# Building a nanobody interface on a bacterial tautomerase

An arginine is the most distinctive feature of this site. It offers a positive charge on a surface otherwise made mostly of alanines, prolines and a cysteine, so a binder here has to satisfy one charge and cover a good deal of greasy, shallow helix. The target is 4-oxalocrotonate tautomerase from Burkholderiales, possibly a single domain of it, and the binder is a nanobody.

Every structure and every binding effect below is computed, not measured in a laboratory.

Target sequence: MPYLEILASPAPAARKRTAVQALTRSLVEHFGVSPQTVTVFFVATREDDYAHAGQLGETTVGQRVFAKLHAYPRHLTQRRAVVAAMTPVLAACFCTSPANVAIYFLDRARDEVAHGGTLVCDEPLTCPVTP

Starting nanobody: QVQLQESGGGLVQAGGSLRLSCAASGSLDDIFFAGWYRQAPGKEREFVAAIFRDDPTNYADSVKGRFTISRDNAKNTVYLQMNSLKPEDTAVYYCAVLLLGPTSGFYWGQGTQVTVSS

The predicted pose of the binder on its target:
């Protein structure tokens, strides 16, 4: 189930390919999910698609990277581990400071996710669904 | 665990050159990223330059054409050649490495001071 939406300026596919492997590993190790359930979207932003403090465009502090992580609820210690593991990967991928990476955790209930026309809360109990 | 040791910082006149070195204590075989950051007093740490395993080098706009990043795989060392230095380049320079293999992790050096006098 977990998926990442990464809003950042464009990066070469080779860097994103390697970053995806590291990001997926972080979720497998710290959120206890199967790698087959991890999805990552790179949503490329132009300079005029970003604003901060009322100013359109990239600031002098460098490129900003925003990640939204949709997942079932996790313990605070798991979130801390994911933050520590993902932040440097995102900073390196987009050639920016770790201070420019923001990660937002969006907790999803099982009645808020559907796959193939079926809500997760309606799946059989024998289905291998990660809590 | 990888330890990073920076060297080559110091005091230099504007227009001068310095070469920073970052020696790694372990193998860099699984390197994703090796690079340099800098932090001036009262400012946030900023990206300077990076070298990637499978991608061209990248530079912050403020240093393009003046700084060159390189590495020596036999010595597990990353270099930053800094030419045409300006007082605005005065900062503590940090080496950083991201490894993705069995020793995966993000590693920082201790930092080395570069001071450019006018």
């Amino acid at each position: 189930m977990p998926y990442l939406e990464i809003l950042a300026s464009p990066a070469p596919a080779a860097r994103k390919r390697t970053a995806v492997q590291a990001l997926t590993r972080s979720l497998v190790e710290h959120f206890g999910v199967s790698p087959q359930t991890v999805t990552v979207f790179f949503v490329a932003t132009r300079e005029d698609d970003y604003a901060h403090a009322g100013q359109l465009g990239e600031t002098t502090v460098g490129q900003r990277v925003f990640a939204k992580l949709h997942a079932y609820p996790r313990h605070l210690t798991q979130r801390r581990a994911v933050v520590a593991a993902m932040t440097p990967v995102l900073a390196a991928c987009f050639c920016t400071s770790p201070a420019n990476v923001a990660i937002y955790f969006l907790d999803r209930a099982r009645d808020e996710v559907a796959h193939g026309g079926t809500l997760v809360c309606d799946e059989p109990l024998t289905c291998p669904v990660t809590p | 665990q990888v330890q990073l040791q920076e060297s080559g910082g110091g005091l230099v006149q504007a227009g001068g050159s310095l070469r920073l070195s970052c020696a790694a204590s372990g193998s860099l075989d699984d390197i994703f990223f090796a690079g340099w950051y800098r932090q001036a007093p009262g400012k946030e740490r900023e990206f300077v330059a990076a070298i990637f395993r499978d991608d061209p080098t990248n530079y912050a706009d403020s240093v393009k054409g003046r700084f060159t990043i390189s590495r020596d795989n036999a010595k597990n060392t990353v270099y930053l050649q800094m030419n045409s230095l300006k007082p605005e380049d005065t900062a503590v320079y940090y080496c950083a490495v991201l490894l993705l293999g069995p020793t995966s992790g993000f590693y920082w050096g201790q930092g080395t001071q570069v001071t450019v006098s006018s």

Residues are numbered sequentially along each chain shown, not by an antibody scheme. The arginine is the target's Arg15, and the nanobody's Asp55, in CDR2, forms a salt bridge with it. Around that pair, Phe32 and Phe33 of CDR1 reach the target's helical Ala92, Phe52 of CDR2 covers Arg15 and Cys95, and the CDR3 residues Leu98, Leu100 and Phe106 lie against Pro88, Val89 and Ala22. This starting design is the first reference.

## Leucine for Phe33, tryptophan for Phe52, methionine for Asp55

In the reference, Phe33 sits on the target's Ala92, Phe52 covers Arg15 and Cys95, and Asp55 touches Pro12 while pairing with Arg15. The triple variant is expected to weaken the complex with the target by a large margin, so the reference stays. The model cannot place the variant reliably, leaving no new contacts to read. Methionine has no charge to offer Arg15, which probably hurts, but the three mutations cannot be separated.

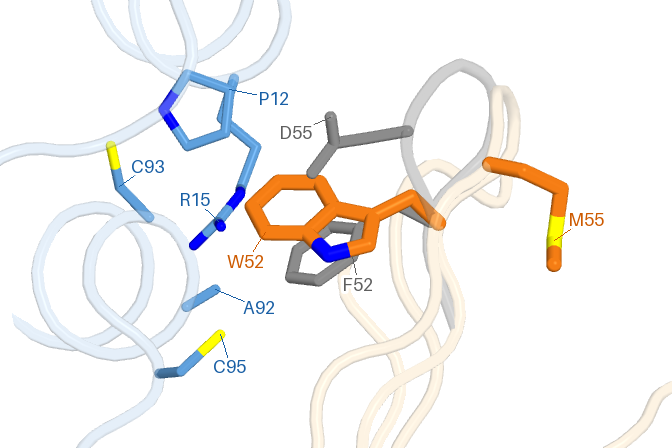
Tryptophan in place of Phe52 and methionine in place of Asp55, laid onto the earlier design's pose, with the old side chains gray, the new ones orange and target residues including Arg15, Pro12 and Cys95 blue. Each close-up shows one of several predicted models, with close polar atoms joined by dashes; the text goes by what most predictions agree on, which may be fewer bonds.

## Methionine for Phe32, asparagine for Leu100, leucine for Ser104

Phe32 touches the target's Thr18 and Ala92, Leu100 touches Ala22, and Ser104, also in CDR3, has no steady contact. The variant should bind the target less tightly than the reference, by prediction, and is not kept. The whole pose shifts. Met32 keeps Thr18 only, Asn100 hydrogen-bonds to Arg25, and Leu104 reaches Ala22 and Arg25. Meanwhile Tyr37 loses its hydrogen bond to the backbone of Thr96. The new contacts may not repay those lost, though no single mutation can be blamed.

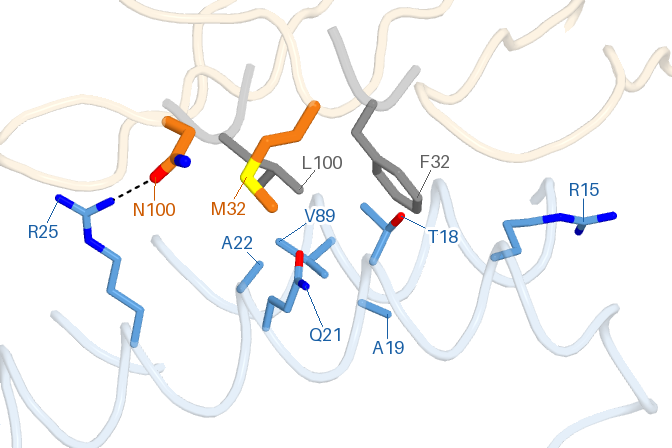
Methionine in place of Phe32 and asparagine in place of Leu100, near the target's Thr18, Ala22 and Arg25.

## Arginine for Phe32, tyrosine for Phe52, aspartate for Ser104

Phe32 and Phe52 hold the same places on Thr18, Ala92, Arg15 and Cys95, and Ser104 is still idle. As a result of this trio, predicted affinity toward the target is lost, and heavily; the reference stands. No trustworthy pose emerges. One likely factor is Arg32, which brings a positive charge to the neighborhood of the target's own Arg15.

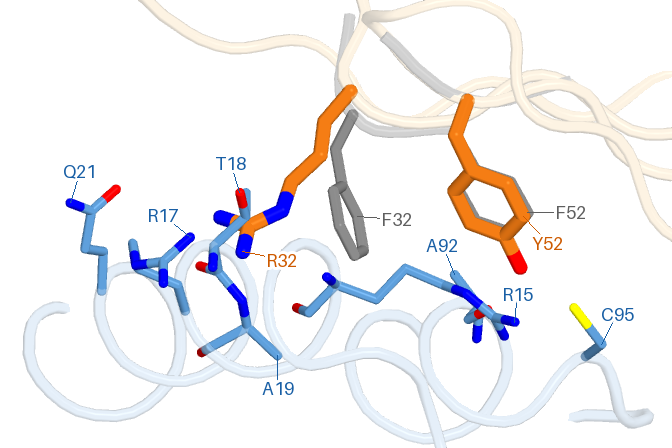
Arginine in place of Phe32 and tyrosine in place of Phe52, laid onto the earlier design's pose, near the target's Arg15, Thr18 and Ala92.

## Glutamate for Phe32, isoleucine for Leu98, arginine for Leu100

Here Phe32 gives up its place on Thr18 and Ala92, Leu98 its place on Pro88 and Val89, and Leu100 its contact with Ala22. The combination is expected to weaken the complex with the target severely, and nothing is carried forward. Again the model finds no dependable arrangement. Two charged side chains replace two greasy ones, a plausible cost on a surface rich in alanine, but the shares are unknown.

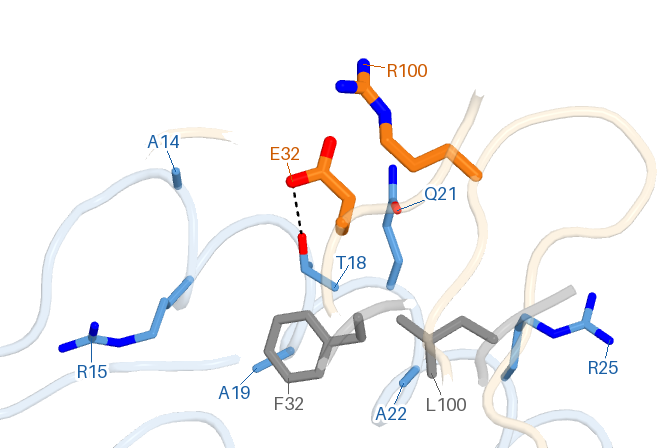
Glutamate in place of Phe32 and arginine in place of Leu100, near the target's Thr18, Ala22 and Arg25.

## Serine for Phe32

This mutation stands alone: Phe32, against the target's Thr18 and Ala92, becomes a small polar residue. The variant should bind the target more tightly than the reference, according to the model, and it becomes the new reference. Ser32 itself makes only a faint contact with Thr18. Elsewhere, Glu44 gains Ala99, Leu98 gains Ala22 and Leu100 gains Gln21, while Phe52 lets go of Cys95. The gain may come from this resettling, since Ser32 itself does so little, but the contacts do not settle the matter.

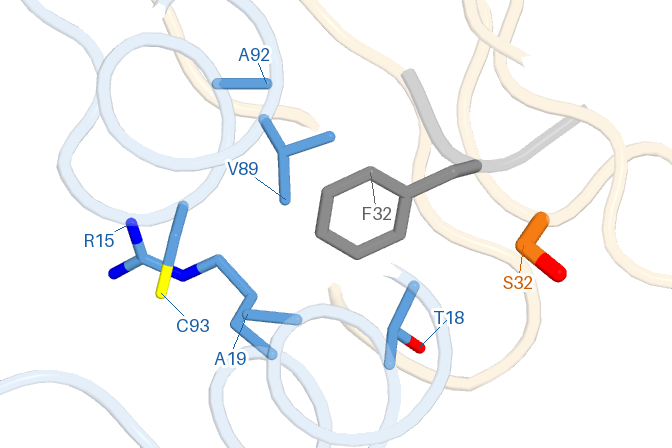
Serine in place of Phe32, near the target's Thr18, Ala92 and Arg15.

## Asparagine for Leu100

With Ser32 in place, Leu100 rests on the target's Thr18, Gln21 and Ala22, and its backbone hydrogen-bonds to Arg25. As a result of the swap to asparagine, affinity toward the target is predicted to be lost, so leucine stays. Asn100 keeps only a hydrogen bond to Gln21, and the backbone bond from the neighboring Gly101 to Arg25 disappears. Ser32 does pick up Thr18. A polar side chain probably covers Ala22 less well than leucine.

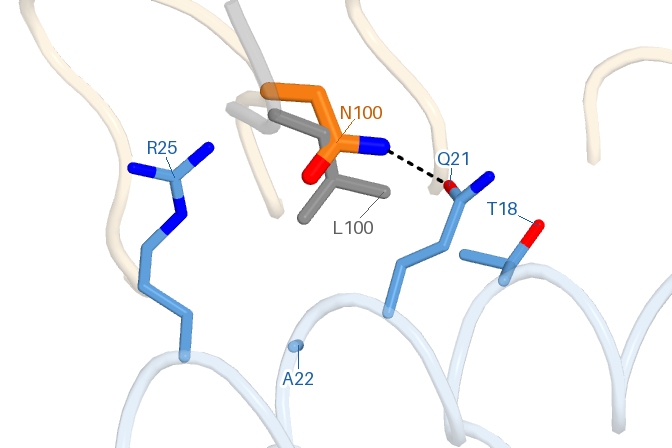
Asparagine in place of Leu100, near the target's Thr18, Gln21, Ala22 and Arg25.

## Valine for Phe33, isoleucine for Leu100, asparagine for Phe106

Phe33 lies on Ala92, Leu100 on Thr18, Gln21 and Ala22, and Phe106 on Pro88, Val89 and Ala92. Together, these mutations are expected to weaken the complex with the target greatly, and the reference is unchanged. The modelled complex is too uncertain for contacts to be assigned. Two aromatic rings are gone at once, which likely strips away much greasy surface, though the effects stay entangled.

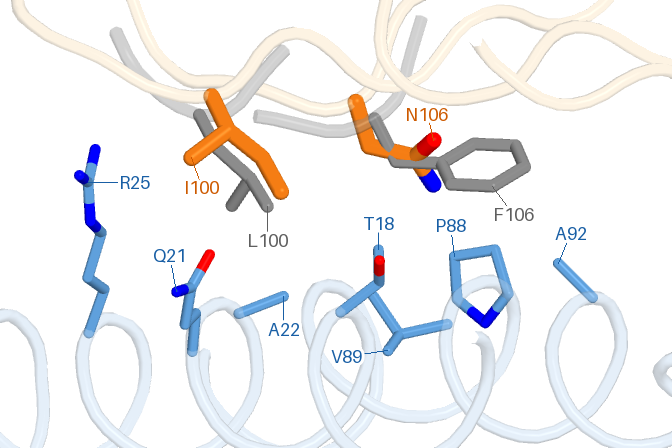
Isoleucine in place of Leu100 and asparagine in place of Phe106, laid onto the earlier design's pose, near the target's Ala22, Pro88 and Ala92.

## Valine for Phe52, glycine for Asp55, leucine for Phe106

Phe52 now covers Arg15 and Ala92, Asp55 keeps its salt bridge to Arg15, and Phe106 spans Pro88, Val89 and Ala92. This variant should bind the target far less tightly than the reference, the model suggests, and it is set aside. Its pose cannot be trusted in detail. Gly55 has no side chain to pair with Arg15, a probable part of the loss.

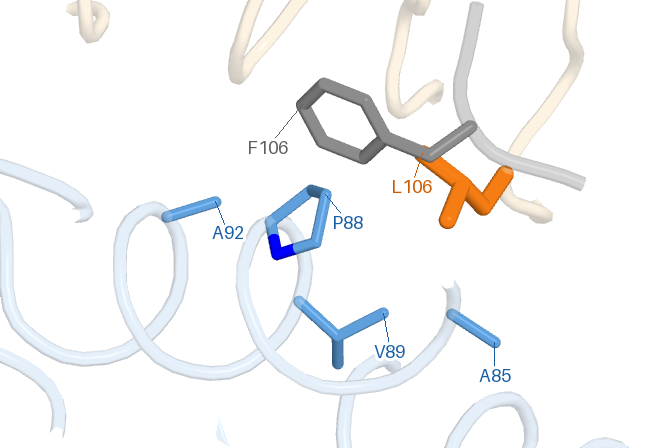
Leucine in place of Phe106, near the target's Pro88, Val89 and Ala92.

## Glutamate for Asn58

Asn58, in CDR2, touches only the target's Cys95. As a result of adding a negative charge here, affinity toward the target is neither gained nor lost in the prediction, and the reference keeps Asn58. Glu58 holds Cys95 and forms a salt bridge with Arg15, and Phe52 regains Cys95. Asp55 already pairs with that arginine in the reference, so a second partner may add little.

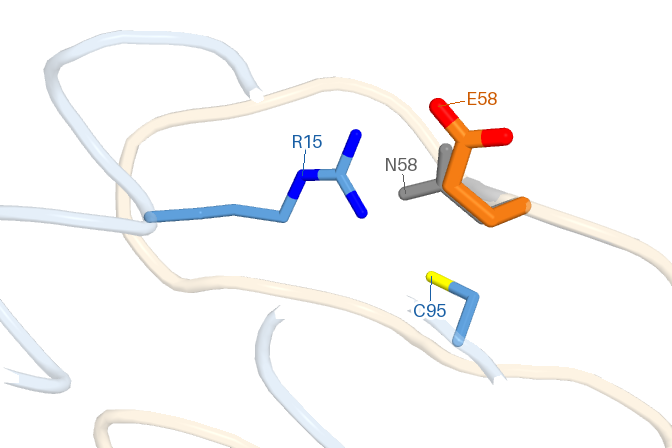
Glutamate in place of Asn58, near the target's Arg15 and Cys95.

## Aspartate for Asn58

The same Asn58, with its lone contact to Cys95, now becomes the shorter acid. The mutation is expected to weaken the complex with the target, and asparagine remains. Yet Asp58 also keeps Cys95 and pairs with Arg15, just as glutamate does. The contacts therefore do not explain the difference; the shorter side chain may simply fit less comfortably.

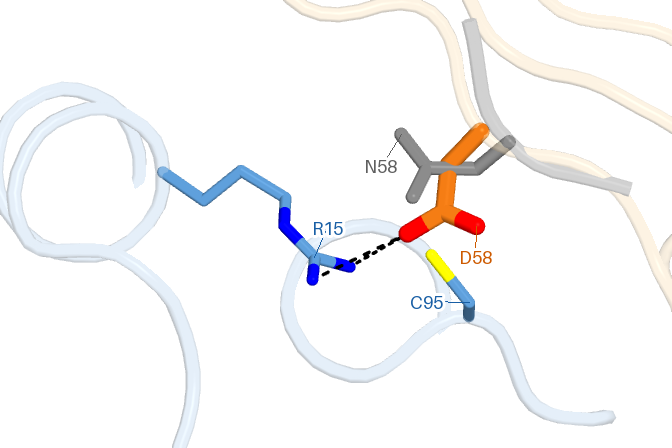
Aspartate in place of Asn58, near the target's Arg15 and Cys95.

## Lysine for Phe52, serine for Asp55, alanine for Ser104

Phe52 covers Arg15 and Ala92, Asp55 pairs with Arg15, and Ser104 now leans on Arg25. The variant should bind the target much less tightly than the reference, by the model's estimate, and is dropped. No reliable contacts can be assigned. Near Arg15, a negative charge is removed and a positive one added, which probably creates repulsion where there was attraction.

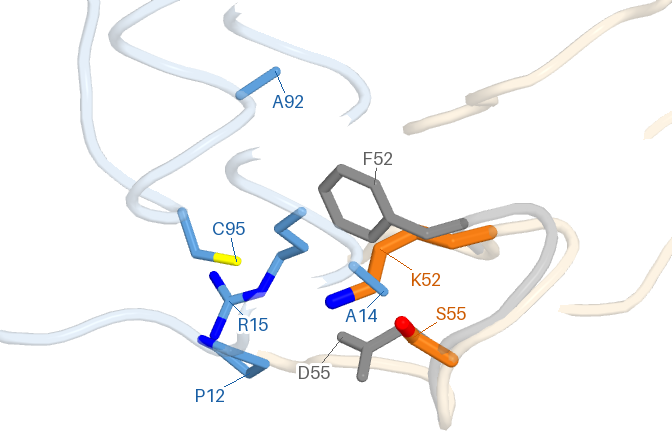
Lysine in place of Phe52 and serine in place of Asp55, laid onto the earlier design's pose, near the target's Arg15, Pro12 and Ala92.

## Glycine for Phe33

Phe33 has one target contact, Ala92, and this variant tests it alone. As a result of removing the side chain, predicted affinity toward the target is lost by a wide margin, so Phe33 stays. Gly33 touches nothing steadily. Leu98 gains Thr18, but the backbone bond from Leu100 to Arg25 goes. The missing ring likely leaves a gap that the rest of the interface cannot fill.

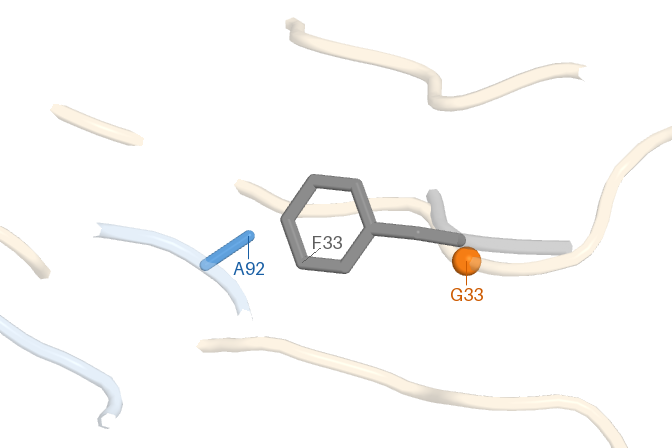
Glycine in place of Phe33, near the target's Ala92.

## Valine for Phe106

Phe106, in CDR3, spans the target's Pro88, Val89 and Ala92. Changing it alone to valine is expected to weaken the complex with the target by a large amount, and the phenylalanine is retained. The model offers no dependable pose. Valine is still greasy but much smaller, so size, or the aromatic ring itself, is the likely shortfall.

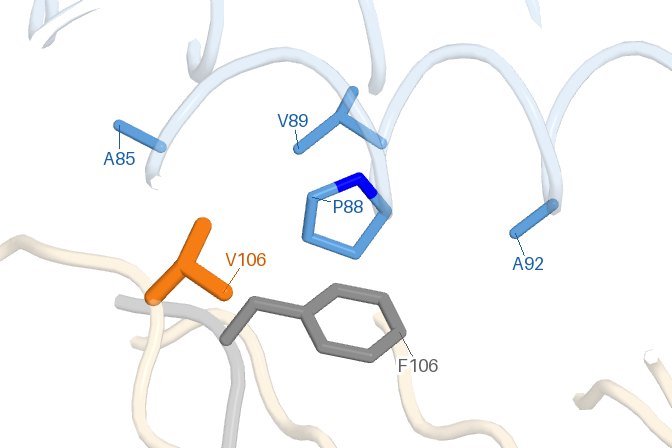
Valine in place of Phe106, near the target's Pro88, Val89 and Ala92.

## Histidine for Phe33

Back at Phe33 on Ala92, histidine keeps an aromatic ring but makes it more polar. The variant should bind the target far less tightly than the reference, again a prediction, and is not adopted. Its contacts cannot be read with confidence. An aromatic ring alone seems insufficient here; the greasy character of phenylalanine probably matters too.

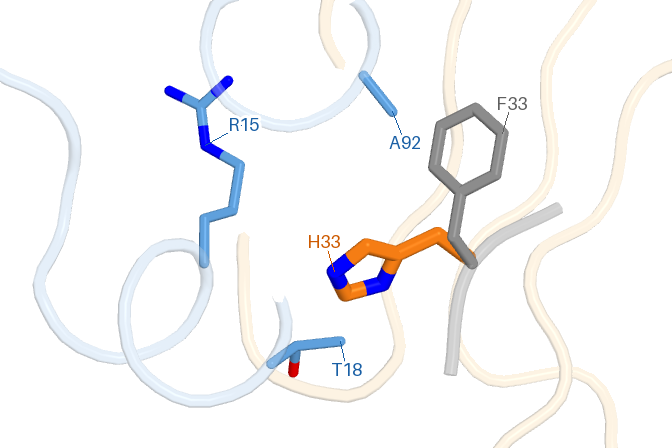
Histidine in place of Phe33, near the target's Ala92, Thr18 and Arg15.

## Serine for Leu100

Leu100 still covers Thr18, Gln21 and Ala22, with its backbone bonded to Arg25. As a result of the change to serine, affinity toward the target is lost in the model, and leucine remains. Ser100 has no steady contact at all. It is probably too small and polar to replace leucine on this patch.

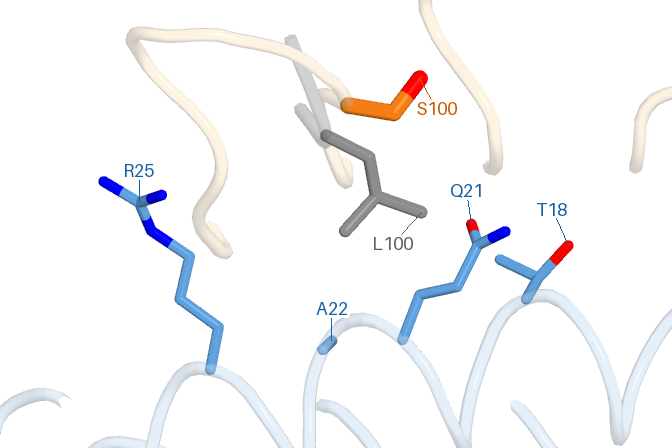
Serine in place of Leu100, near the target's Thr18, Gln21, Ala22 and Arg25.

## Tryptophan for Ser32, glutamate for Asn58, lysine for Gly105

Ser32 barely meets Thr18, Asn58 touches Cys95, and Gly105, in CDR3, has no steady contact. This combination is expected to strengthen the complex with the target, and all three mutations enter the reference. The pose shifts. Trp32 spreads over Arg15, Thr18, Ala19, Ala92 and Cys93, Glu58 pairs with Arg15 and touches Cys95, and Lys105 only brushes Pro88. Phe52 regains Cys95 and Pro102 reaches Arg25, while Tyr37 leaves Pro98. The broad tryptophan surface is a likely contributor, but its share is not isolated; glutamate alone made no predicted difference earlier.

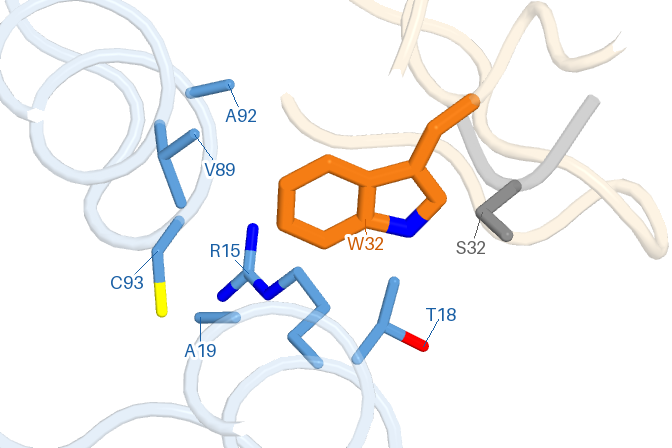
Tryptophan in place of Ser32, near the target's Arg15, Thr18, Ala19, Ala92 and Cys93.

## The final design

The best design overall is this last one, which differs from the start by tryptophan in place of Phe32, glutamate in place of Asn58 and lysine in place of Gly105. It is predicted to bind far more tightly than the starting nanobody.

Final nanobody: QVQLQESGGGLVQAGGSLRLSCAASGSLDDIWFAGWYRQAPGKEREFVAAIFRDDPTEYADSVKGRFTISRDNAKNTVYLQMNSLKPEDTAVYYCAVLLLGPTSKFYWGQGTQVTVSS

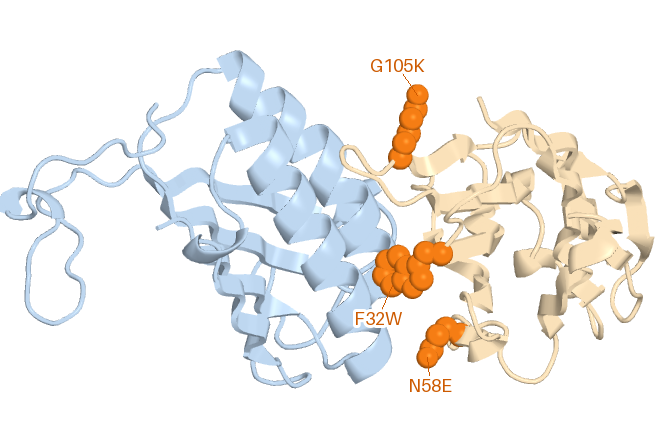
The whole final complex, with the target pale blue, the nanobody pale orange and the side chains that differ from the start as orange spheres.

## What this target wants from a binder

The predictions favor large, greasy aromatics against the alanine and proline surface. Phe33 on Ala92 is the clearest case: glycine and histidine each fail badly alone, and leucine and valine appear only in failing combinations. Phe106 also looks hard to replace, since valine alone costs a great deal. Leu100 is best left as leucine, with asparagine and serine each predicted to weaken binding.

Position 32 is less simple. Serine improves on phenylalanine, and tryptophan then appears in a still better combination, so neither size nor greasiness alone explains it. Arginine and glutamate there occur only in poor combinations.

Arg15 favors a negative partner, but a salt bridge is no guarantee of a gain. At position 58, glutamate is neutral alone and part of the best design, while aspartate is predicted to be worse despite the same pairing. Replacing Asp55 or Phe52 always coincides with a large predicted loss, but never in isolation, so keeping both is the cautious choice. Above all, the predictions advise against trimming the aromatics at 33 and 106, or trading Leu100 for a small polar residue.